Redesigning a nanobody against an Odoribacteraceae DUF4843 protein

The surface covered by this nanobody, on a DUF4843 domain-containing protein from Odoribacteraceae, had two neighboring parts. One was a set of strands and a loop bearing aspartates, and the other was a stretch of helices and loops with exposed hydrophobic side chains.

Target sequence: MEIMKYFIYLVLIGFCFQSCEKQNIKPYGNDHYVQFTKLYTDTLNCSFFFYVDDQVDIPLEIKLIGDVFTEDTPLSLLVNERETTAPAALFDLPETFTFSKGQIKDTVYLRLNRAGIVEGDKTVYSLVVDIINNDHILVGEPNYSRRVLMVSNVVTKPDWWNAETEKALGKYTLKKFTKFKEVTQVGDLTGWTWNAKRIIALEFKNYLRKYEPEYTDEDGSIMWKNLPVMGS

Starting nanobody: QVQLAESGGGLVQPGGSLRLSCSASGGNSLIIKMGWYRQAPGKQRELVASIRLYEPGVTNYADSVKGRFTISRDNVEKRVYLEMNNLKPEDTAVYYCNARNMLTNYWGQGTQVTVSS

Computed backbone of the complex, before any changes:
Amino acid sequence: MEIMKYFIYLVLIGFCFQSCEKQNIKPYGNDHYVQFTKLYTDTLNCSFFFYVDDQVDIPLEIKLIGDVFTEDTPLSLLVNERETTAPAALFDLPETFTFSKGQIKDTVYLRLNRAGIVEGDKTVYSLVVDIINNDHILVGEPNYSRRVLMVSNVVTKPDWWNAETEKALGKYTLKKFTKFKEVTQVGDLTGWTWNAKRIIALEFKNYLRKYEPEYTDEDGSIMWKNLPVMGS
Amino acid sequence: QVQLAESGGGLVQPGGSLRLSCSASGGNSLIIKMGWYRQAPGKQRELVASIRLYEPGVTNYADSVKGRFTISRDNVEKRVYLEMNNLKPEDTAVYYCNARNMLTNYWGQGTQVTVSS
């Protein structure tokens, strides 16, 4: 019957609309909701190959939905053990963090420890942390309640070592990048301006020319002579 | 030449708080780390706290100030602060802002912090 067919079709459309509706957390009275500002699918890729220090503090931005706190307010993150493959030595997770009074946004820091990865280990570990309820806060939207970090010591060419970078540092080699990190104490030029990249490349070249003038690249060439630092 | 300007020192009672500020200006070198050192009379200059000026950040603290002092930077990344809470008489010193590039440490002129009743 045509009426029965349309009724079934309308019911199916209704279910689809309900399943597609976004749920926004709205404050009620004095409730306080805290969530991350990034989706859980915005994975942080943390390779110790790019870091010069043995410990790093990874910033995780959070926000408050509701009236601002009148006092610094504790919150907790919990390691999701089912989704986490990272060994405990790889990270430091404080028992409590603080949401600063009077703020609608804040940052919590998750410490990663290089010593938690055995030398030569090629594994990419997951570290998954969830915001949890406490006496002062409720967890906000589900898709913003979790962060995923992928942590490794994987050796790879950085994406920022592109054609623009080559005008300053020349062709990528593992030996050059390793030496660059050692000398400059910088391992990630993502988002740097051309002028900043040029300045650090010039400082690297001048260091090598002054203090290690015979230092060679992988092909046996003198490394400082192969740093073009265009515009100099 | 990088030039560092400190502010926020002074006299405070034990248990009090101070906030030091340091701004960097001038120079052509890329500053990669900033921090605070202190020197009490007759003692060597010692690290109080340091922070890397680019992501991912790394902070370091002397054991004697952990949990009481907090180093931070603003979004300009050439200014740092030291929040000093629960101050003790042994925190009395001249506090120096430090900034470094690859090879060179730059120093401020220092600001006096005095903790006494």

All structures and outcomes here were computed, so even a plausible effect on binding is a prediction and not a measurement. Residues are numbered sequentially along each chain, not by an antibody scheme. Each step was compared with the parent, the best design up to that point.

The first step was L30->M + R52->K. In the nanobody's CDR1, L30 lay against target W192 and I200 and made a backbone hydrogen bond to E203, while R52 in CDR2 formed a salt bridge with target D53. The pair ranked lower. No reliable binding arrangement emerged, and neither replacement could be blamed alone.

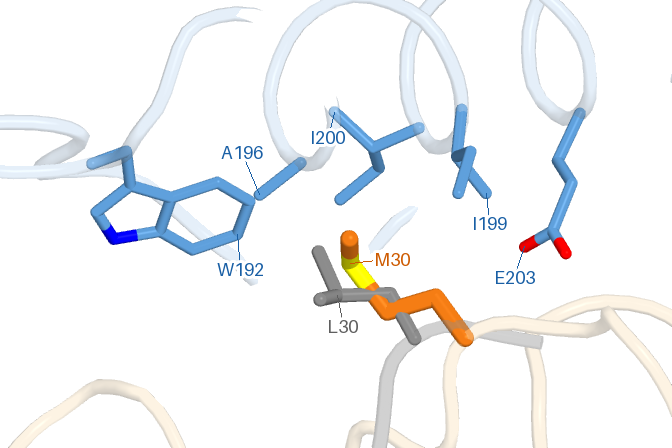
L30->M near target W192, I200 and E203, with the old side chain gray, the new one orange and target residues blue. Here and below, any dashes link polar atoms that lie close in one sampled model; the discussion ignores those that don't recur across predictions.

Next came I32->Q + R100->Y. CDR1's I32 rested on target V186, and CDR3's R100 only grazed target Q185. Together the replacements were expected to hurt. The complex was too uncertain to read, though burying a polar amide against valine may have been costly.

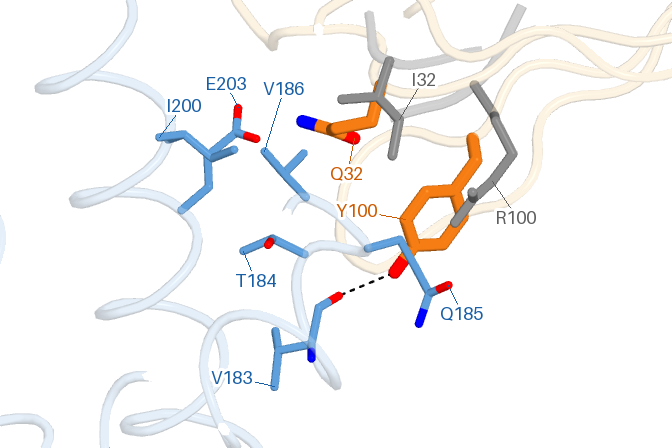
I32->Q and R100->Y near target Q185 and V186.

N28->M + I32->M changed that same neighbor of target V186, along with a CDR1 asparagine that brushed target I199 and E203. This design came out behind in the prediction. Its placement was uncertain, leaving no contacts to explain why.

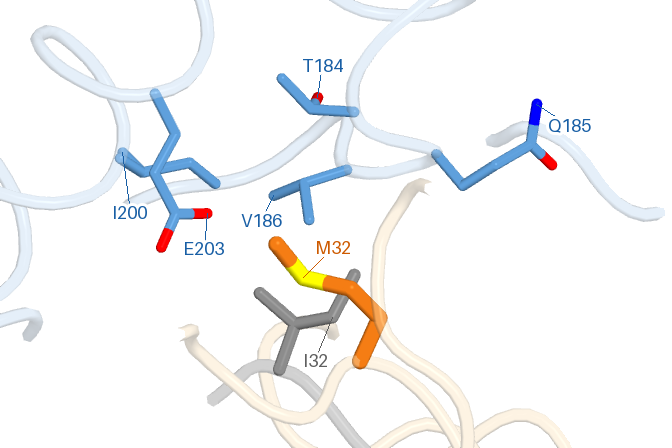
I32->M beside target T184, Q185 and V186.

In V58->N + M102->K, the CDR2 valine had lain against target D53 and V56, and the CDR3 methionine among target V183, T184, E203, F204 and Y207. The variant was expected to be a weaker binder and could not be placed confidently. A charge in that largely hydrophobic site was a plausible cost, but the two effects were not separated.

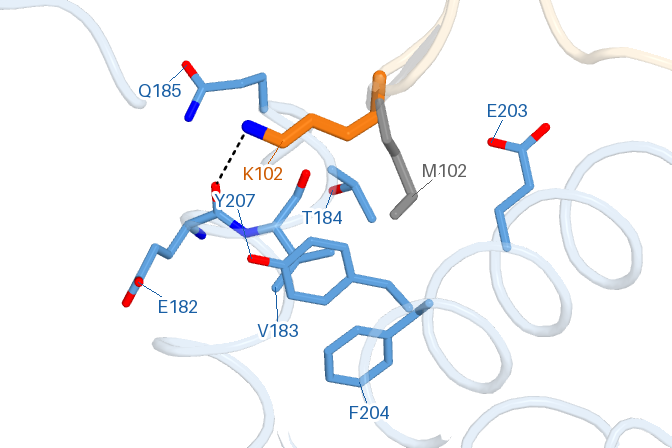
M102->K among target V183, E203, F204 and Y207.

V58->S replaced only the valine beside target D53 and V56. It ranked far higher and became the parent. Serine formed a hydrogen bond with D53, suggesting that a small hydroxyl suited this carboxylate better than a nonpolar group did. The earlier asparagine was polar too, but had never been tested alone.

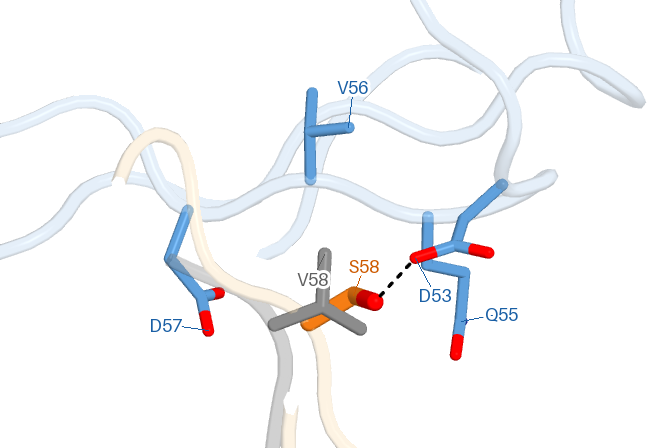
V58->S beside target D53, Q55 and V56.

I32->S shortened the side chain resting on target V186. The replacement was expected to hurt. Serine hardly reached target T184, Q185 or V186, and the lost hydrophobic contact probably outweighed a new one between nanobody P56 and target I58.

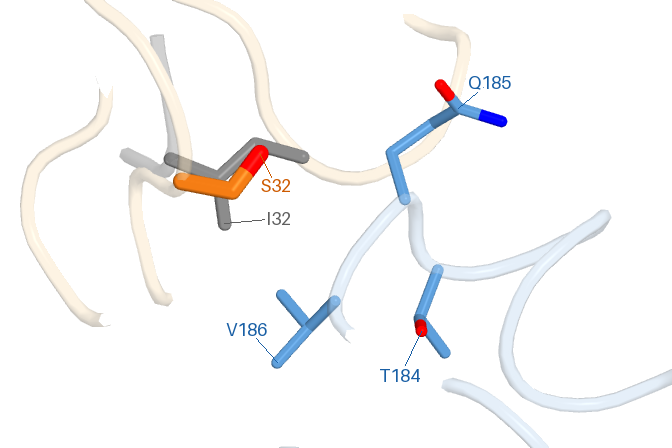
I32->S facing target T184, Q185 and V186.

I32->Q then put glutamine, this time alone, in place of the isoleucine against target V186. It ranked lower than the parent. Glutamine still lay against V186, so contact alone seemed insufficient, and a flexible polar chain was probably a poor partner for valine.

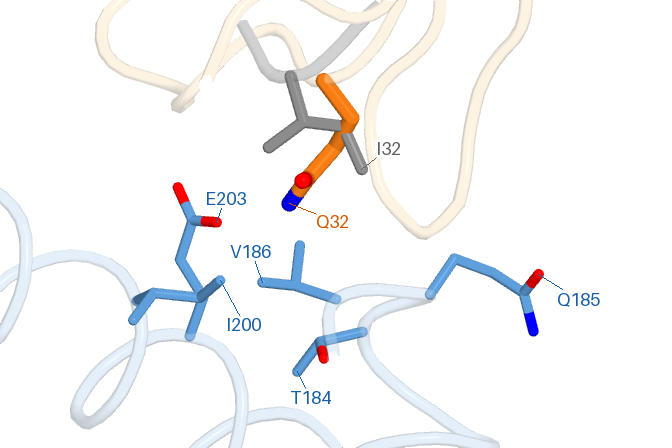
I32->Q near target Q185, V186 and I200.

I32->V took one carbon from that same partner of target V186. The prediction came out about level, and the parent was retained. Valine kept the contact, and nanobody N101 gained a hydrogen bond to target E203. Taken together, the variants suggested that position 32 preferred a compact, branched hydrophobic residue.

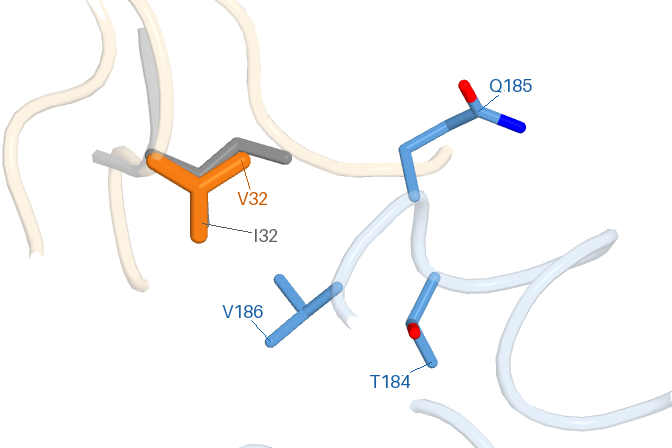
I32->V next to target T184, Q185 and V186.

Y54->A removed a CDR2 aromatic ring that, in this parent, leaned on target W192. The result was expected to be a much weaker binder. Alanine scarcely touched target V186 and W192, and a new contact between nanobody R100 and target Q185 apparently could not make up for the missing ring.

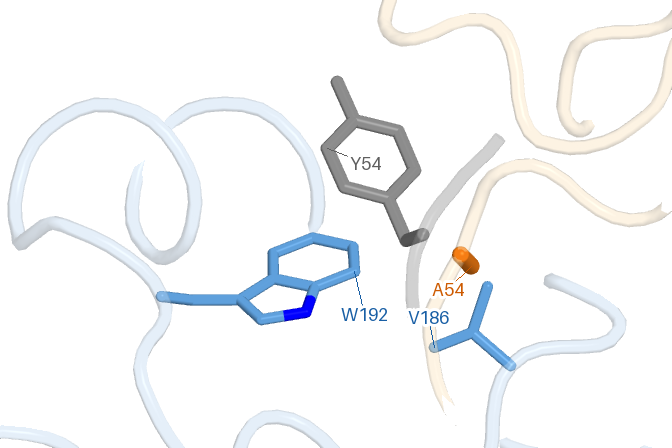
Y54->A near target V186 and W192.

P56->E replaced a CDR2 proline lying against target Y51 and D188. It came out far behind in the prediction, with no dependable model of the complex. A negative charge near D188 and a nonpolar surface may have been unfavorable, as may the loss of proline's rigidity.

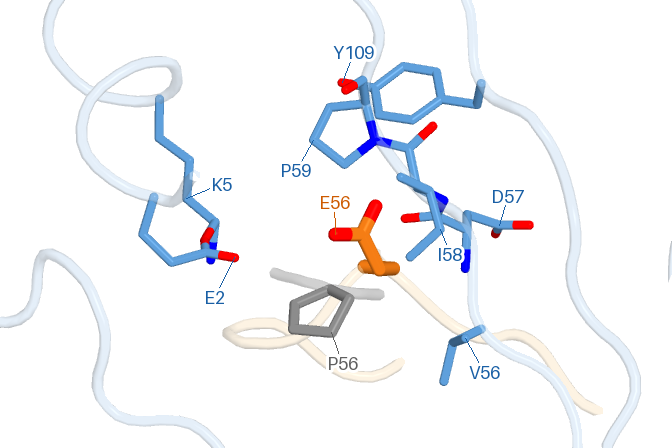
P56->E, laid onto the earlier design's pose, with target V56, D57, I58 and P59 among the residues drawn.

G57->R added a side chain to a CDR2 glycine whose backbone was hydrogen-bonded to the backbone of target D57. This was expected to help, and it was carried forward. Arginine kept that bond, formed a salt bridge with D57 and lay against target Y109, while nanobody S58 gained a hydrogen bond to the backbone of target Q55. Its long, positively charged side chain probably suited both the acid and the ring.

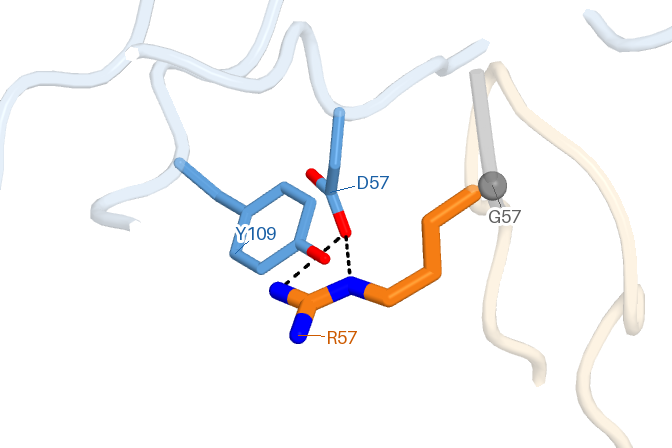
G57->R beside target D57 and Y109.

R52->K was then tried alone. The arginine had made a salt bridge with target D53 and a hydrogen bond to the backbone of target Q185. Lysine ranked lower. It kept the salt bridge but lost the bond to Q185, and nanobody E55 lost its contacts with target P59 and Y109. Arginine's broad guanidinium group apparently linked the two parts of the surface in a way that lysine's amine could not.

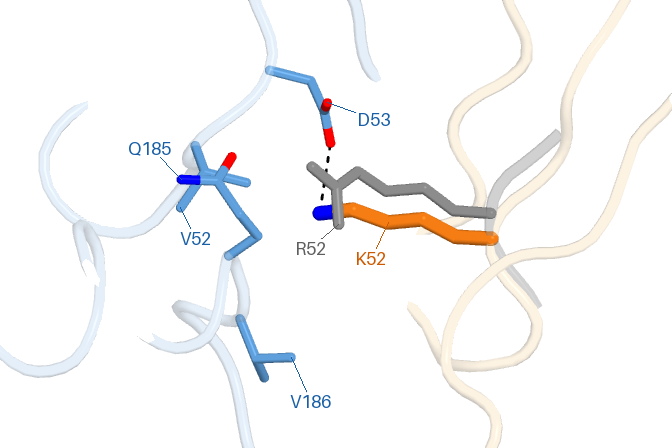
R52->K near target D53 and Q185.

E55->A + P56->T altered adjacent CDR2 residues. The glutamate had touched target P59 and hydrogen-bonded to Y109, and the proline had contacted target Y51, V56 and D188. The pair came out behind in the prediction. Alanine made only glancing contacts, while threonine kept Y51 and hydrogen-bonded to D188 but lost V56. Those losses may have outweighed the gains, which included hydrogen bonds from nanobody T59 to target D57 and R111, though neither replacement was isolated.

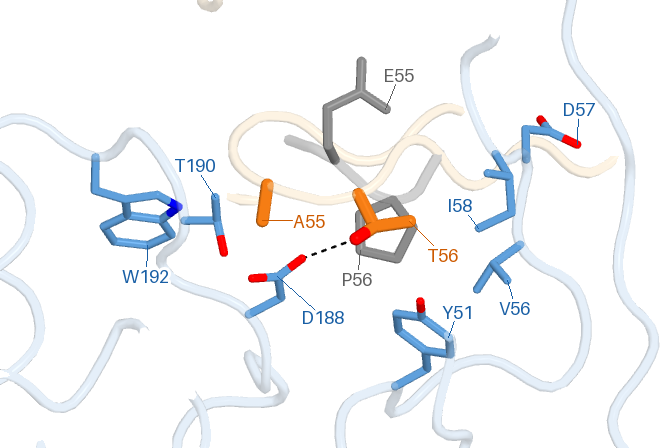
E55->A and P56->T near target Y51, V56, D188 and W192.

R57->P exchanged the arginine that engaged target Y109 and both the backbone and side chain of target D57. It was expected to hurt badly, and the nanobody could not be positioned with confidence. Proline has neither a charge nor a backbone NH, so it probably disrupted the backbone pairing as well as the salt bridge.

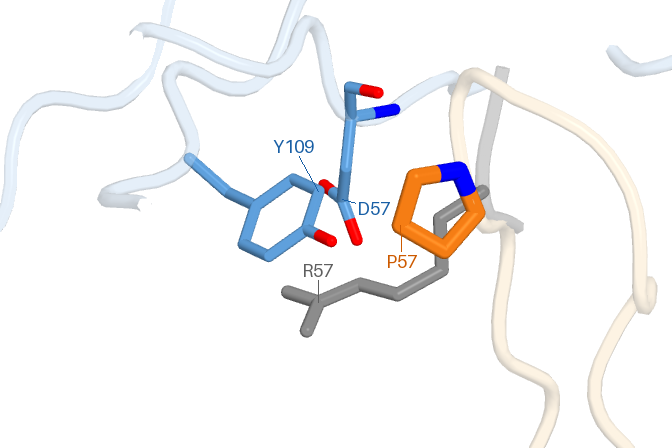
R57->P, laid onto the earlier design's pose, beside target D57 and Y109.

L30->I + P56->I changed both CDR1 and CDR2. The leucine had touched target W192, A196 and I200, with a backbone hydrogen bond to E203, and the proline had touched target Y51, V56 and D188. This design ranked higher and became the parent. Nanobody I30 lost the E203 bond but added target I199, and nanobody I56 traded D188 for target I58. Nanobody E55 left target P59 and Y109 to contact V186 and hydrogen-bond with the backbone of G187 and D188. Better hydrophobic fit was a likely reason, but the credit could not be divided.

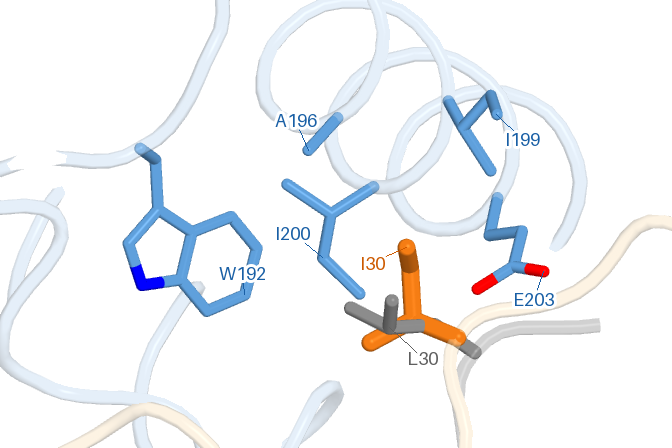
L30->I among target W192, A196, I199 and I200.

R57->Y put an aromatic ring in place of the arginine touching target D57 and Y109. The variant was expected to be a weaker binder. Tyrosine kept the backbone bond and the Y109 contact, but the salt bridge disappeared, as did nanobody E55's contact with target V186. The charge therefore seemed an important part of arginine's advantage.

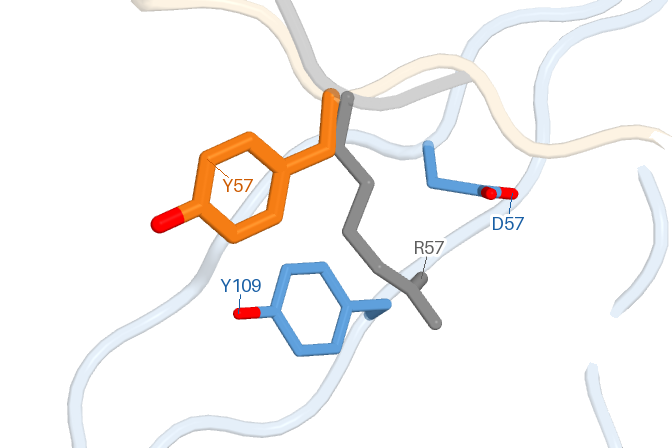
R57->Y beside target D57 and Y109.

The best design carried L30->I + P56->I + G57->R + V58->S. It ranked far higher than the start, with a moderately confident predicted interface.

Final nanobody: QVQLAESGGGLVQPGGSLRLSCSASGGNSIIIKMGWYRQAPGKQRELVASIRLYEIRSTNYADSVKGRFTISRDNVEKRVYLEMNNLKPEDTAVYYCNARNMLTNYWGQGTQVTVSS

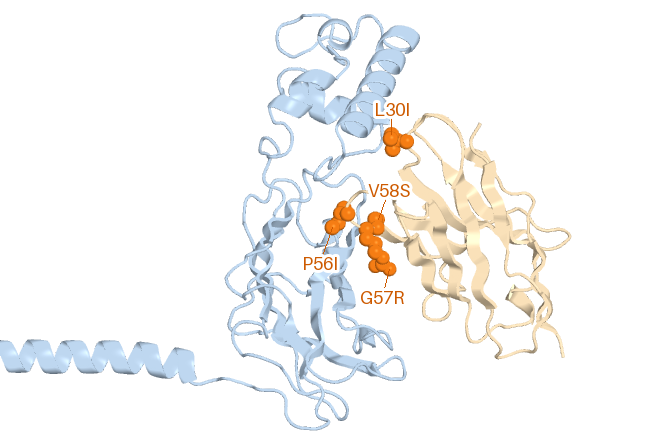
The whole final complex, with the target pale blue, the nanobody pale orange and the side chains that differ from the start as orange spheres.

Against this target, the predictions favor a CDR2 that complements the aspartates: arginine at nanobody position 52 to link target D53 and Q185, a small hydroxyl at 58 for D53, and arginine at 57 for target D57 and Y109, with its backbone free to pair. For the nonpolar surfaces, they favor isoleucine or valine at 32 against target V186 and keeping tyrosine at 54, which had leaned on target W192. Isoleucines at 30 and 56, facing the target's I200 helix and its Y51, V56 and I58, were favored as a pair. Nanobody M102 stayed against target V183 and Y207, though its role was never tested alone. The predictions argue against polar residues at 32, alanine at 54, an acid at 56, lysine at 52, and proline or tyrosine at 57.